Researcher: How does the starting design sit on its target, a TraR/DksA family transcriptional regulator from Thermomonospora?

Target: MATDAPGRLSSVQLQALRERIEADLSWRAIRLDQLVTRLREDPLSGTERPGLLAEVIAAETHLAELRRALERIGEGDFGRCERCGDPIGYALLKLRPLTSRCATCR

Starting binder: GTEEERRRVRREERITFGVTRQALRRLRRRIRDFLRRRRERRRRGPPPDPAATAAADAAEARAILRLARIIAREIPIATAELTRKRRALAQ

Here is the predicted structure of the unmutated complex.
Amino acid sequence: MATDAPGRLSSVQLQALRERIEADLSWRAIRLDQLVTRLREDPLSGTERPGLLAEVIAAETHLAELRRALERIGEGDFGRCERCGDPIGYALLKLRPLTSRCATCR
Amino acid sequence: GTEEERRRVRREERITFGVTRQALRRLRRRIRDFLRRRRERRRRGPPPDPAATAAADAAEARAILRLARIIAREIPIATAELTRKRRALAQ
């Protein structure tokens, strides 16, 4: 496909990003399970439970972002700014696949 | 010494309460956003792929429930540990 419409992802580009997001989702789901397991261990040192809980919440938040990106791919909305609808370029998405807003709407 | 331990426990308490508030705010926001997106989809009519939409909604609901269970279990445990430590230091 020689035409990269301004800001639109080609089917090859979209599939590559999808595969990266799916791989990251798999790895981070394992990470979350490990963190939850550590949170439940007894004995934790008494000083580390609040920090570990914060890590669990942050990890769950990141996992939710990955799931939303896959939902947007399935809905046909991936790569568009959630605020204005303008396309987000492949170069930016290649660096940061979870970008949901264009530079103007950040 | 004992005063150093008391300061450490107070700091841990502040962290635990801060994390608790943050976690509850995040959970509330995710539920609100989830319900809002479902309402917006209903207004637009049937989705292009109903089975994929239902699967995505089920996955998000499960994720929300997992987060809620983590919060419901872990916050009381951390709070009870802090209470125990404070009582031990007060002797």
């Amino acid at each position: 496909m020689a035409t990269d419409a301004p800001g639109r992802l080609s089917s090859v580009q979209l599939q590559a990003l999808r595969e990266r997001i799916e791989a990251d989702l798999s790895w981070r789901a394992i990470r979350l399970d490990q963190l939850v397991t550590r949170l439940r261990e007894d004995p934790l040192s008494g000083t580390e439970r609040p920090g570990l809980l914060a890590e669990v919440i942050a990890a769950e938040t990141h996992l939710a972002e990955l799931r939303r990106a896959l939902e947007r791919i399935g809905e046909g909305d991936f790569g568009r700014c959630e605020r204005c609808g303008d396309p987000i370029g492949y170069a930016l998405l290649k660096l940061r696949p979870l970008t949901s807003r264009c530079a103007t709407c950040r | 010494g004992t005063e150093e331990e008391r300061r450490r426990v107070r700091r841990e308490e502040r962290i635990t309460f801060g994390v608790t508030r943050q976690a509850l705010r995040r959970l509330r926001r995710r539920i609100r956003d989830f319900l809002r997106r479902r309402r917006e989809r209903r207004r637009r009519g049937p989705p292009p792929d109903p089975a994929a939409t239902a699967a995505a909604d089920a996955a998000e609901a499960r994720a929300i429930l997992r987060l809620a269970r983590i919060i419901a279990r872990e916050i009381p445990i951390a709070t009870a540990e802090l209470t125990r430590k404070r009582r031990a230091l007060a002797q």

Modeller: It binds through two helices in the model. The first runs along target P50, L53, A54, I57 and T61, and the second meets target L39, R49 and V56. All structures and outcomes here are computed predictions, with no experimental check. Each mutant is compared with the parent, the best design so far.

Researcher: Binder P76, in the second helix, has no steady target contact. What happens to binding with P to K at position 76?

Modeller: It likely drops sharply, and no reliable pose remains. The contacts don't explain this, though proline may shape the helix in a way the fit needs.

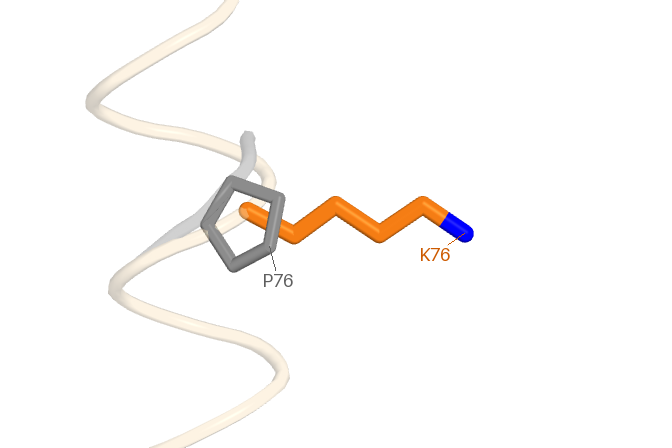
P to K at position 76, overlaid on the parent's pose with no target residue nearby; close-ups show old side chains gray, new ones orange and target residues blue. Only one of the repeated predictions is pictured each time, with dashes for its possible hydrogen bonds; the text follows the consensus of the predictions, so the two can differ.

Researcher: Take E to L at position 12, A to L at 23 and E to F at 74. E12 grazes target G46, T47 and P50, A23 rests on target I57, and E74 meets target L39 and salt-bridges to R49. Is this mutant a stronger binder?

Modeller: No, it is predicted to be far weaker, with no convincing pose. Losing the salt bridge may matter, but the three replacements can't be separated.

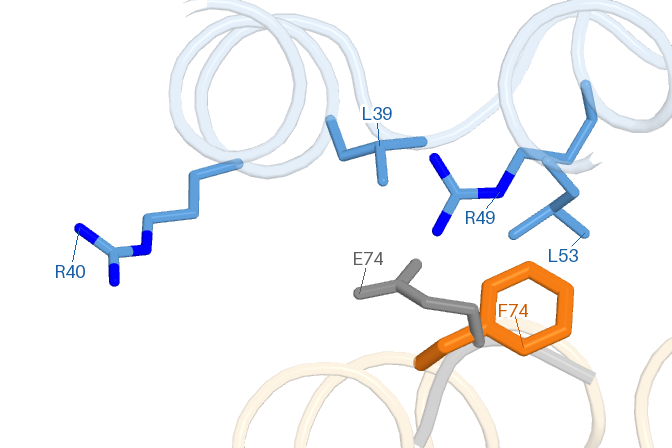
E to F at position 74, with target L39, R40, R49 and L53.

Researcher: Next are L to I at position 67, I to F at 77 and E to Q at 81. L67 brushes target I57 and E60, while I77 and E81 lie against target R49, E81 forming a salt bridge. Do these improve or spoil binding?

Modeller: They tend to spoil it in the prediction. The pose moves: I67 meets target E60 and F77 stays on R49, but Q81 only skims G46. The lost charge pair is one possible cause.

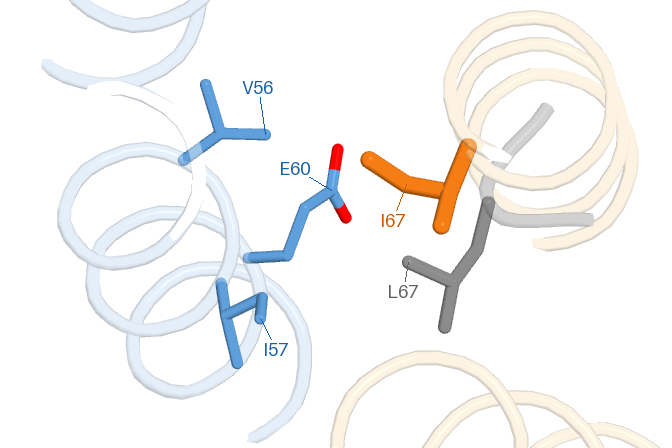
L to I at position 67, with target V56, I57 and E60.

Researcher: Binder I70 sits against target V56. Does I to F at position 70 leave affinity intact?

Modeller: No, predicted affinity drops steeply and the pose becomes uncertain. The rigid ring may be too bulky for this hydrophobic spot.

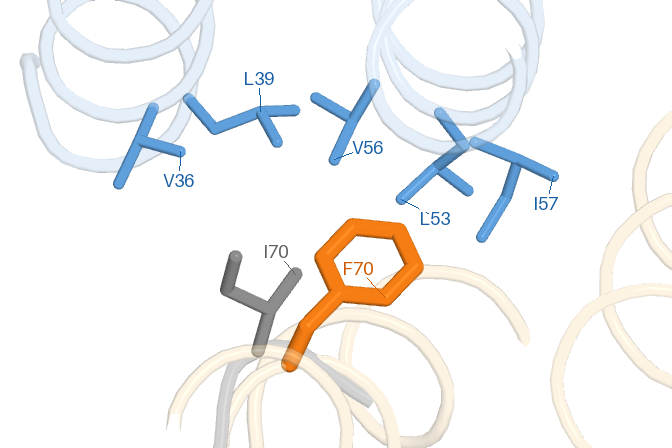
I to F at position 70, with target V36, L39, L53, V56 and I57.

Researcher: What happens with L to F at position 67, R to I at 73 and E to D at 81? L67 grazes target I57 and E60, R73 is near the like-charged target R40, and E81 pairs with target R49.

Modeller: Binding likely stays put, so the parent stands. F67 leans on target E60, I73 has no steady partner, and D81 keeps the salt bridge. The shorter acid seems adequate, though the effects could offset one another.

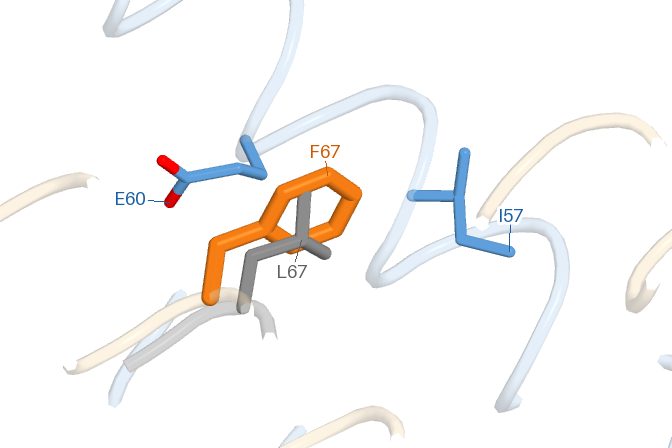
L to F at position 67, with target I57 and E60.

Researcher: With E to D at position 74, the residue touching target L39 and R49 gets shorter. Is that a stronger binder?

Modeller: No, it is modelled as much weaker, without a dependable pose. The charge is unchanged, so glutamate's reach probably matters, or its greater preference for helices.

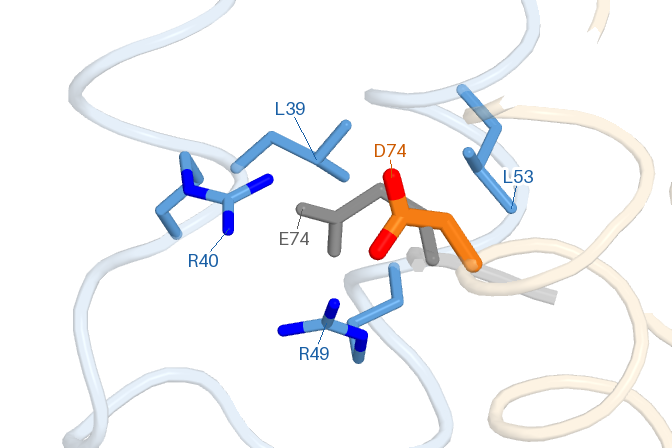
E to D at position 74, with target L39, R40, R49 and L53.

Researcher: Binder R66 is close to another positive charge, target R67. Does R to I at position 66 help or hurt?

Modeller: It is expected to hurt, and the pose is no longer trustworthy. Removing a repulsion doesn't explain that. Perhaps arginine suits the nearby target acids D33 and E60.

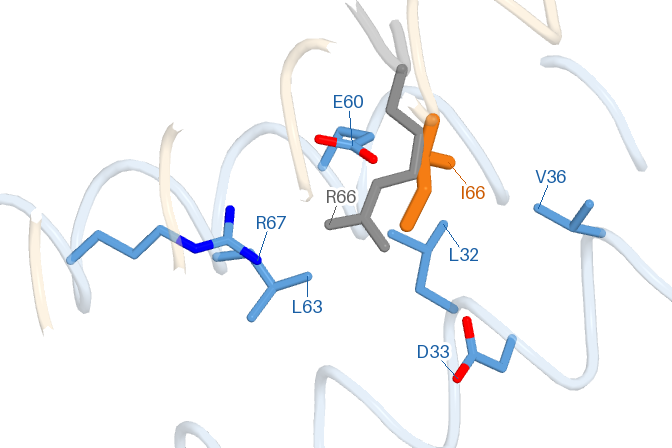
R to I at position 66, with target D33, V36, E60 and R67.

Researcher: Consider A to Y at position 23, I to L at 70 and E to L at 81, which contact target I57, V56 and R49 respectively. Is affinity intact?

Modeller: No, computed affinity drops. Y23 still lies on target I57, but L70 only brushes L39 and V56, and L81 gives up the R49 salt bridge. Looser packing and the lost charge may both contribute.

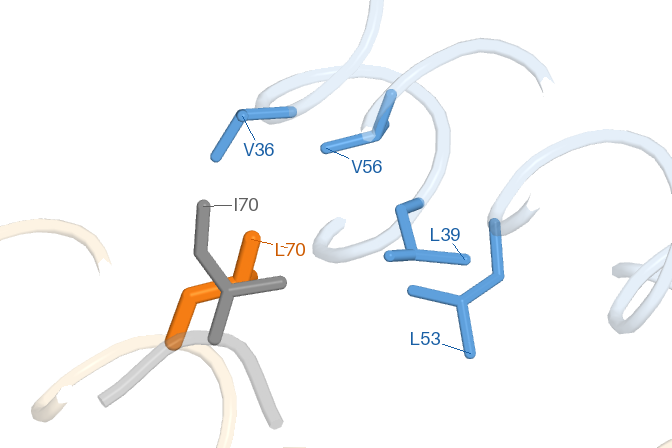
I to L at position 70, with target V36, L39, L53 and V56.

Researcher: What happens with V to F at position 19, R to L at 26 and L to H at 67? V19 rests on target L53 and A54, R26 hydrogen-bonds to target T61, and L67 skims target I57 and E60.

Modeller: Binding likely falls a long way, and no credible pose emerges. Crowding at 19 or the missing hydrogen bond could be responsible, but neither is isolated.

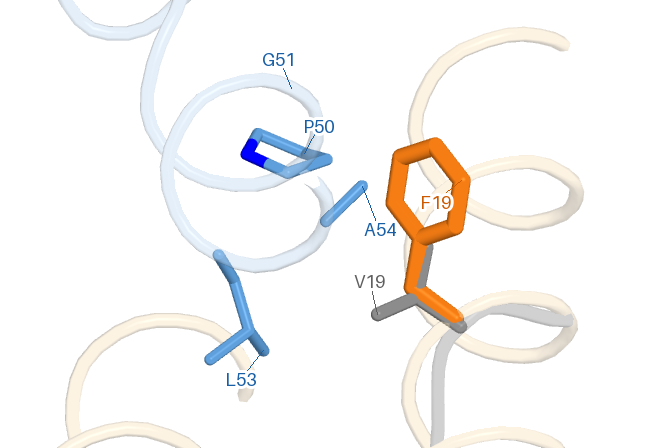
V to F at position 19, overlaid on the parent's pose, with target P50, G51, L53 and A54.

Researcher: Does E to V at position 74, beside target L39 and R49, give a stronger binder?

Modeller: No, a far weaker one is predicted, with no settled pose. Valine is short and uncharged, so it presumably cannot hold target R49 as glutamate does.

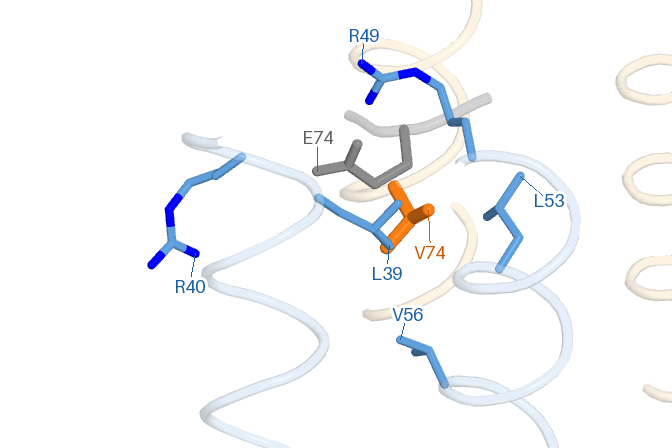
E to V at position 74, with target L39, R40, R49, L53 and V56.

Researcher: Binder R30 salt-bridges to target E60 but sits near target R67. Does R to L at position 30 improve or spoil binding?

Modeller: It seems to do neither in the model, so we keep the parent. L30 just grazes target A64. New salt bridges, binder R37 to target E71 and binder E60 to target R67, may compensate.

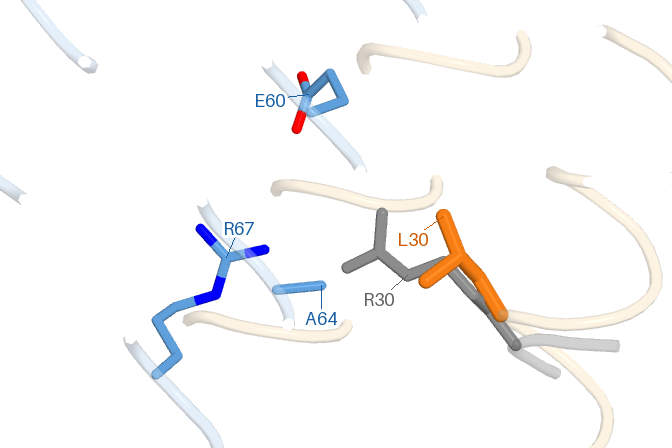
R to L at position 30, with target E60, A64 and R67.

Researcher: Binder A23 rests on target I57. Is affinity intact after A to E at position 23?

Modeller: No, it is expected to plunge, and the pose is unreliable. The mutant carrying tyrosine here kept a pose, so charge against a hydrophobic patch is a likelier problem than size.

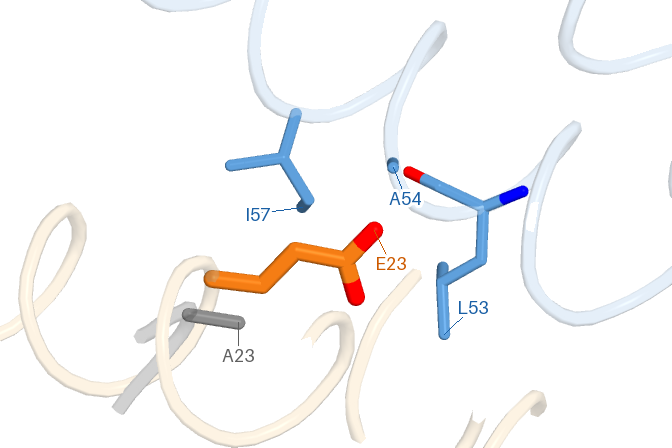
A to E at position 23, overlaid on the parent's pose, with target L53, A54 and I57.

Researcher: Binder R26 hydrogen-bonds to target T61. What happens with R to W at position 26?

Modeller: Binding likely goes up, and this becomes the parent. W26 keeps a hydrogen bond to target T61 and spreads across I57, E60 and T61, probably burying more surface. The pose shifts, moving binder I70 from target V56 to V36.

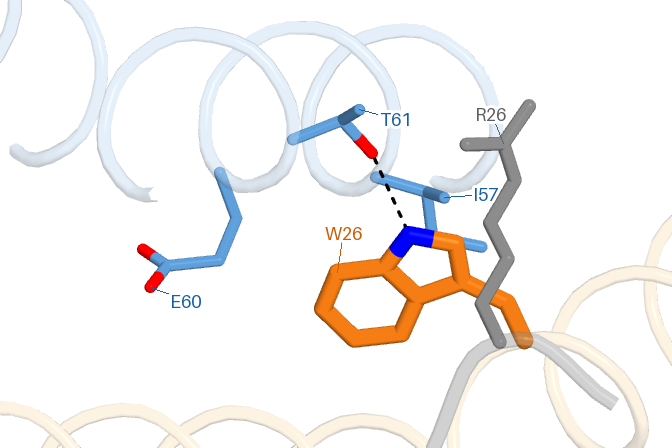
R to W at position 26, with target I57, E60 and T61.

Researcher: Binder I77 lies along target R49. Is the mutant with I to Y at position 77 stronger?

Modeller: No, it is predicted to bind about as well, and isn't kept. Y77 lies on the same arginine, which apparently accepts either side chain.

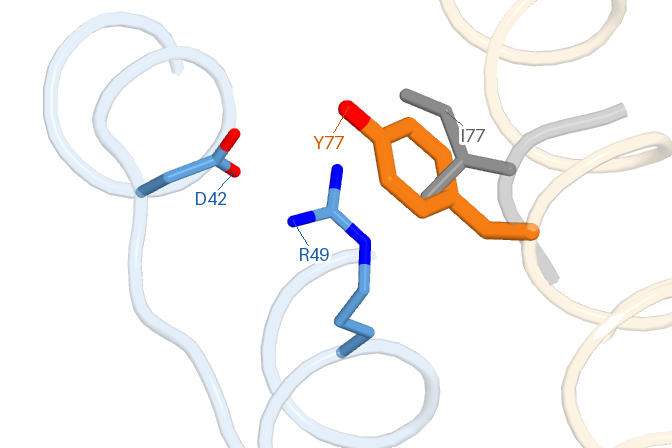
I to Y at position 77, with target D42 and R49.

Researcher: Binder Q22 has no lasting contact. Does Q to F at position 22 help or hurt?

Modeller: It is predicted to help, giving a new parent. F22 reaches target I57, one helical turn from binder W26. Covering that hydrophobic side chain seems to outweigh some lost packing on target A54 and T61.

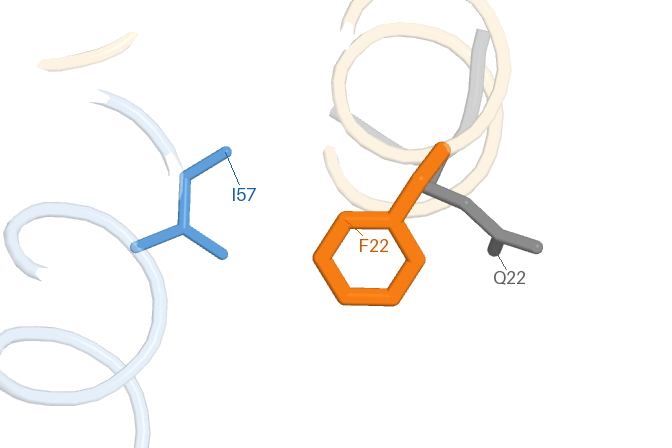
Q to F at position 22, with target I57.

Researcher: Now take T to W at position 16, E to V at 74 and I to V at 77. T16 brushes target P50, E74 meets target L39 and pairs with R49, and I77 rests on R49. Is affinity intact?

Modeller: No, modelled affinity drops. W16 covers target R49, P50 and L53. V74 still touches L39 and R49 but forms no salt bridge, and V77 loses contact. That fits the earlier losses at 74, without singling it out.

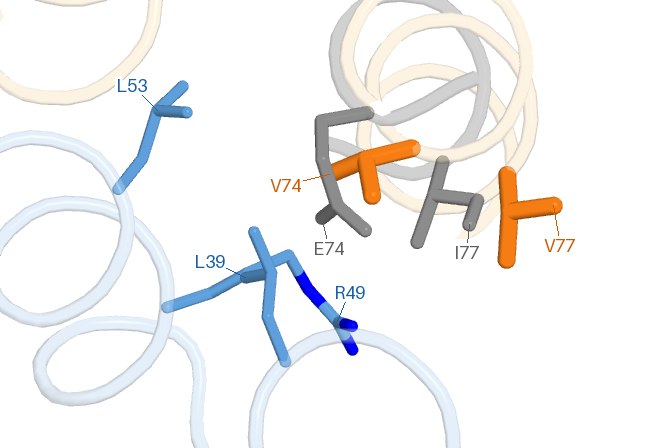
E to V at position 74 and I to V at 77, with target L39, R49 and L53.

Researcher: What happens with W to Y at position 26, D to Y at 57 and L to F at 82? W26 lies on target I57 and E60 and hydrogen-bonds to T61, D57 is near the like-charged target E71, and L82 has no steady partner.

Modeller: Binding likely rises, and all three carry forward. Y26 packs against target I57 and T61, retaining the hydrogen bond. Binder Y57 rests on target E71 and hydrogen-bonds to it, while F82 makes no steady contact. Trading repulsion for a hydrogen bond plausibly helps, but no replacement can take sole credit.

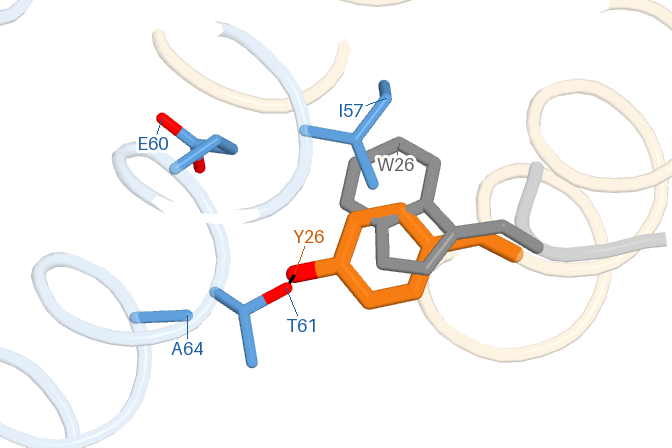
W to Y at position 26, with target I57, E60, T61 and A64.

Researcher: Binder L65 makes no steady contact. Is the mutant with L to I at position 65 stronger?

Modeller: No, predicted binding is about the same, so the parent stays. I65 doesn't engage the target either, which probably explains it.

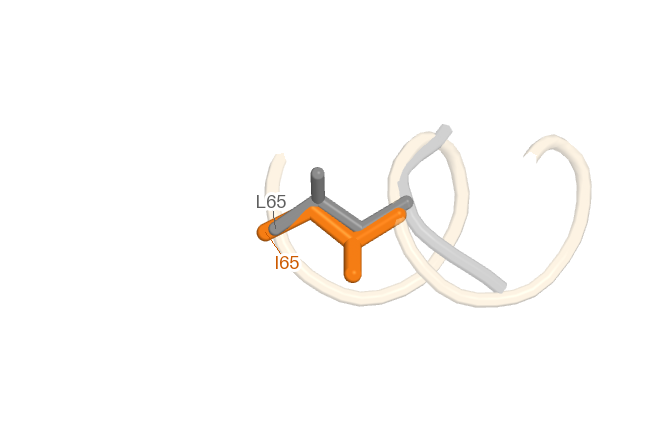
L to I at position 65, with no target residue close enough to show.

Researcher: Which design is best overall?

Modeller: The one with F22, Y26, Y57 and F82. It has a confidently modelled interface and is predicted to bind far better than the start.

Final binder: GTEEERRRVRREERITFGVTRFALRYLRRRIRDFLRRRRERRRRGPPPDPAATAAAYAAEARAILRLARIIAREIPIATAEFTRKRRALAQ

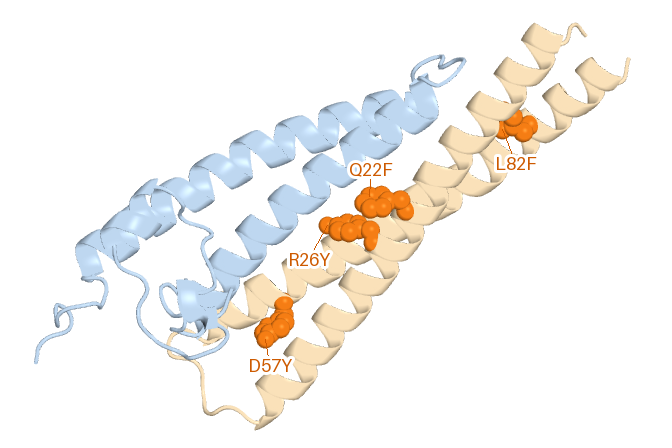
The final complex, with the target pale blue, the binder pale orange and side chains that differ from the start as orange spheres.

Researcher: So what does this target want from a binder?

Modeller: The predictions favor hydrophobic cover from target P50 to I57, supplied by binder I15, V19, F22 and A23, and an aromatic at 26 that can hydrogen-bond to target T61. On the second helix they favor glutamate at 74 for target R49, isoleucine at 70, and isoleucine or tyrosine at 77. Binder Y57 and R37 engage target E71, and R41 and R44 pair with target E75, though none of these is tested alone.

They argue against a charge at 23, a bulky ring at 70, shortening or neutralizing E74, and replacing P76 with lysine or R66 with isoleucine, even though neither original residue has an obvious binding role at the start.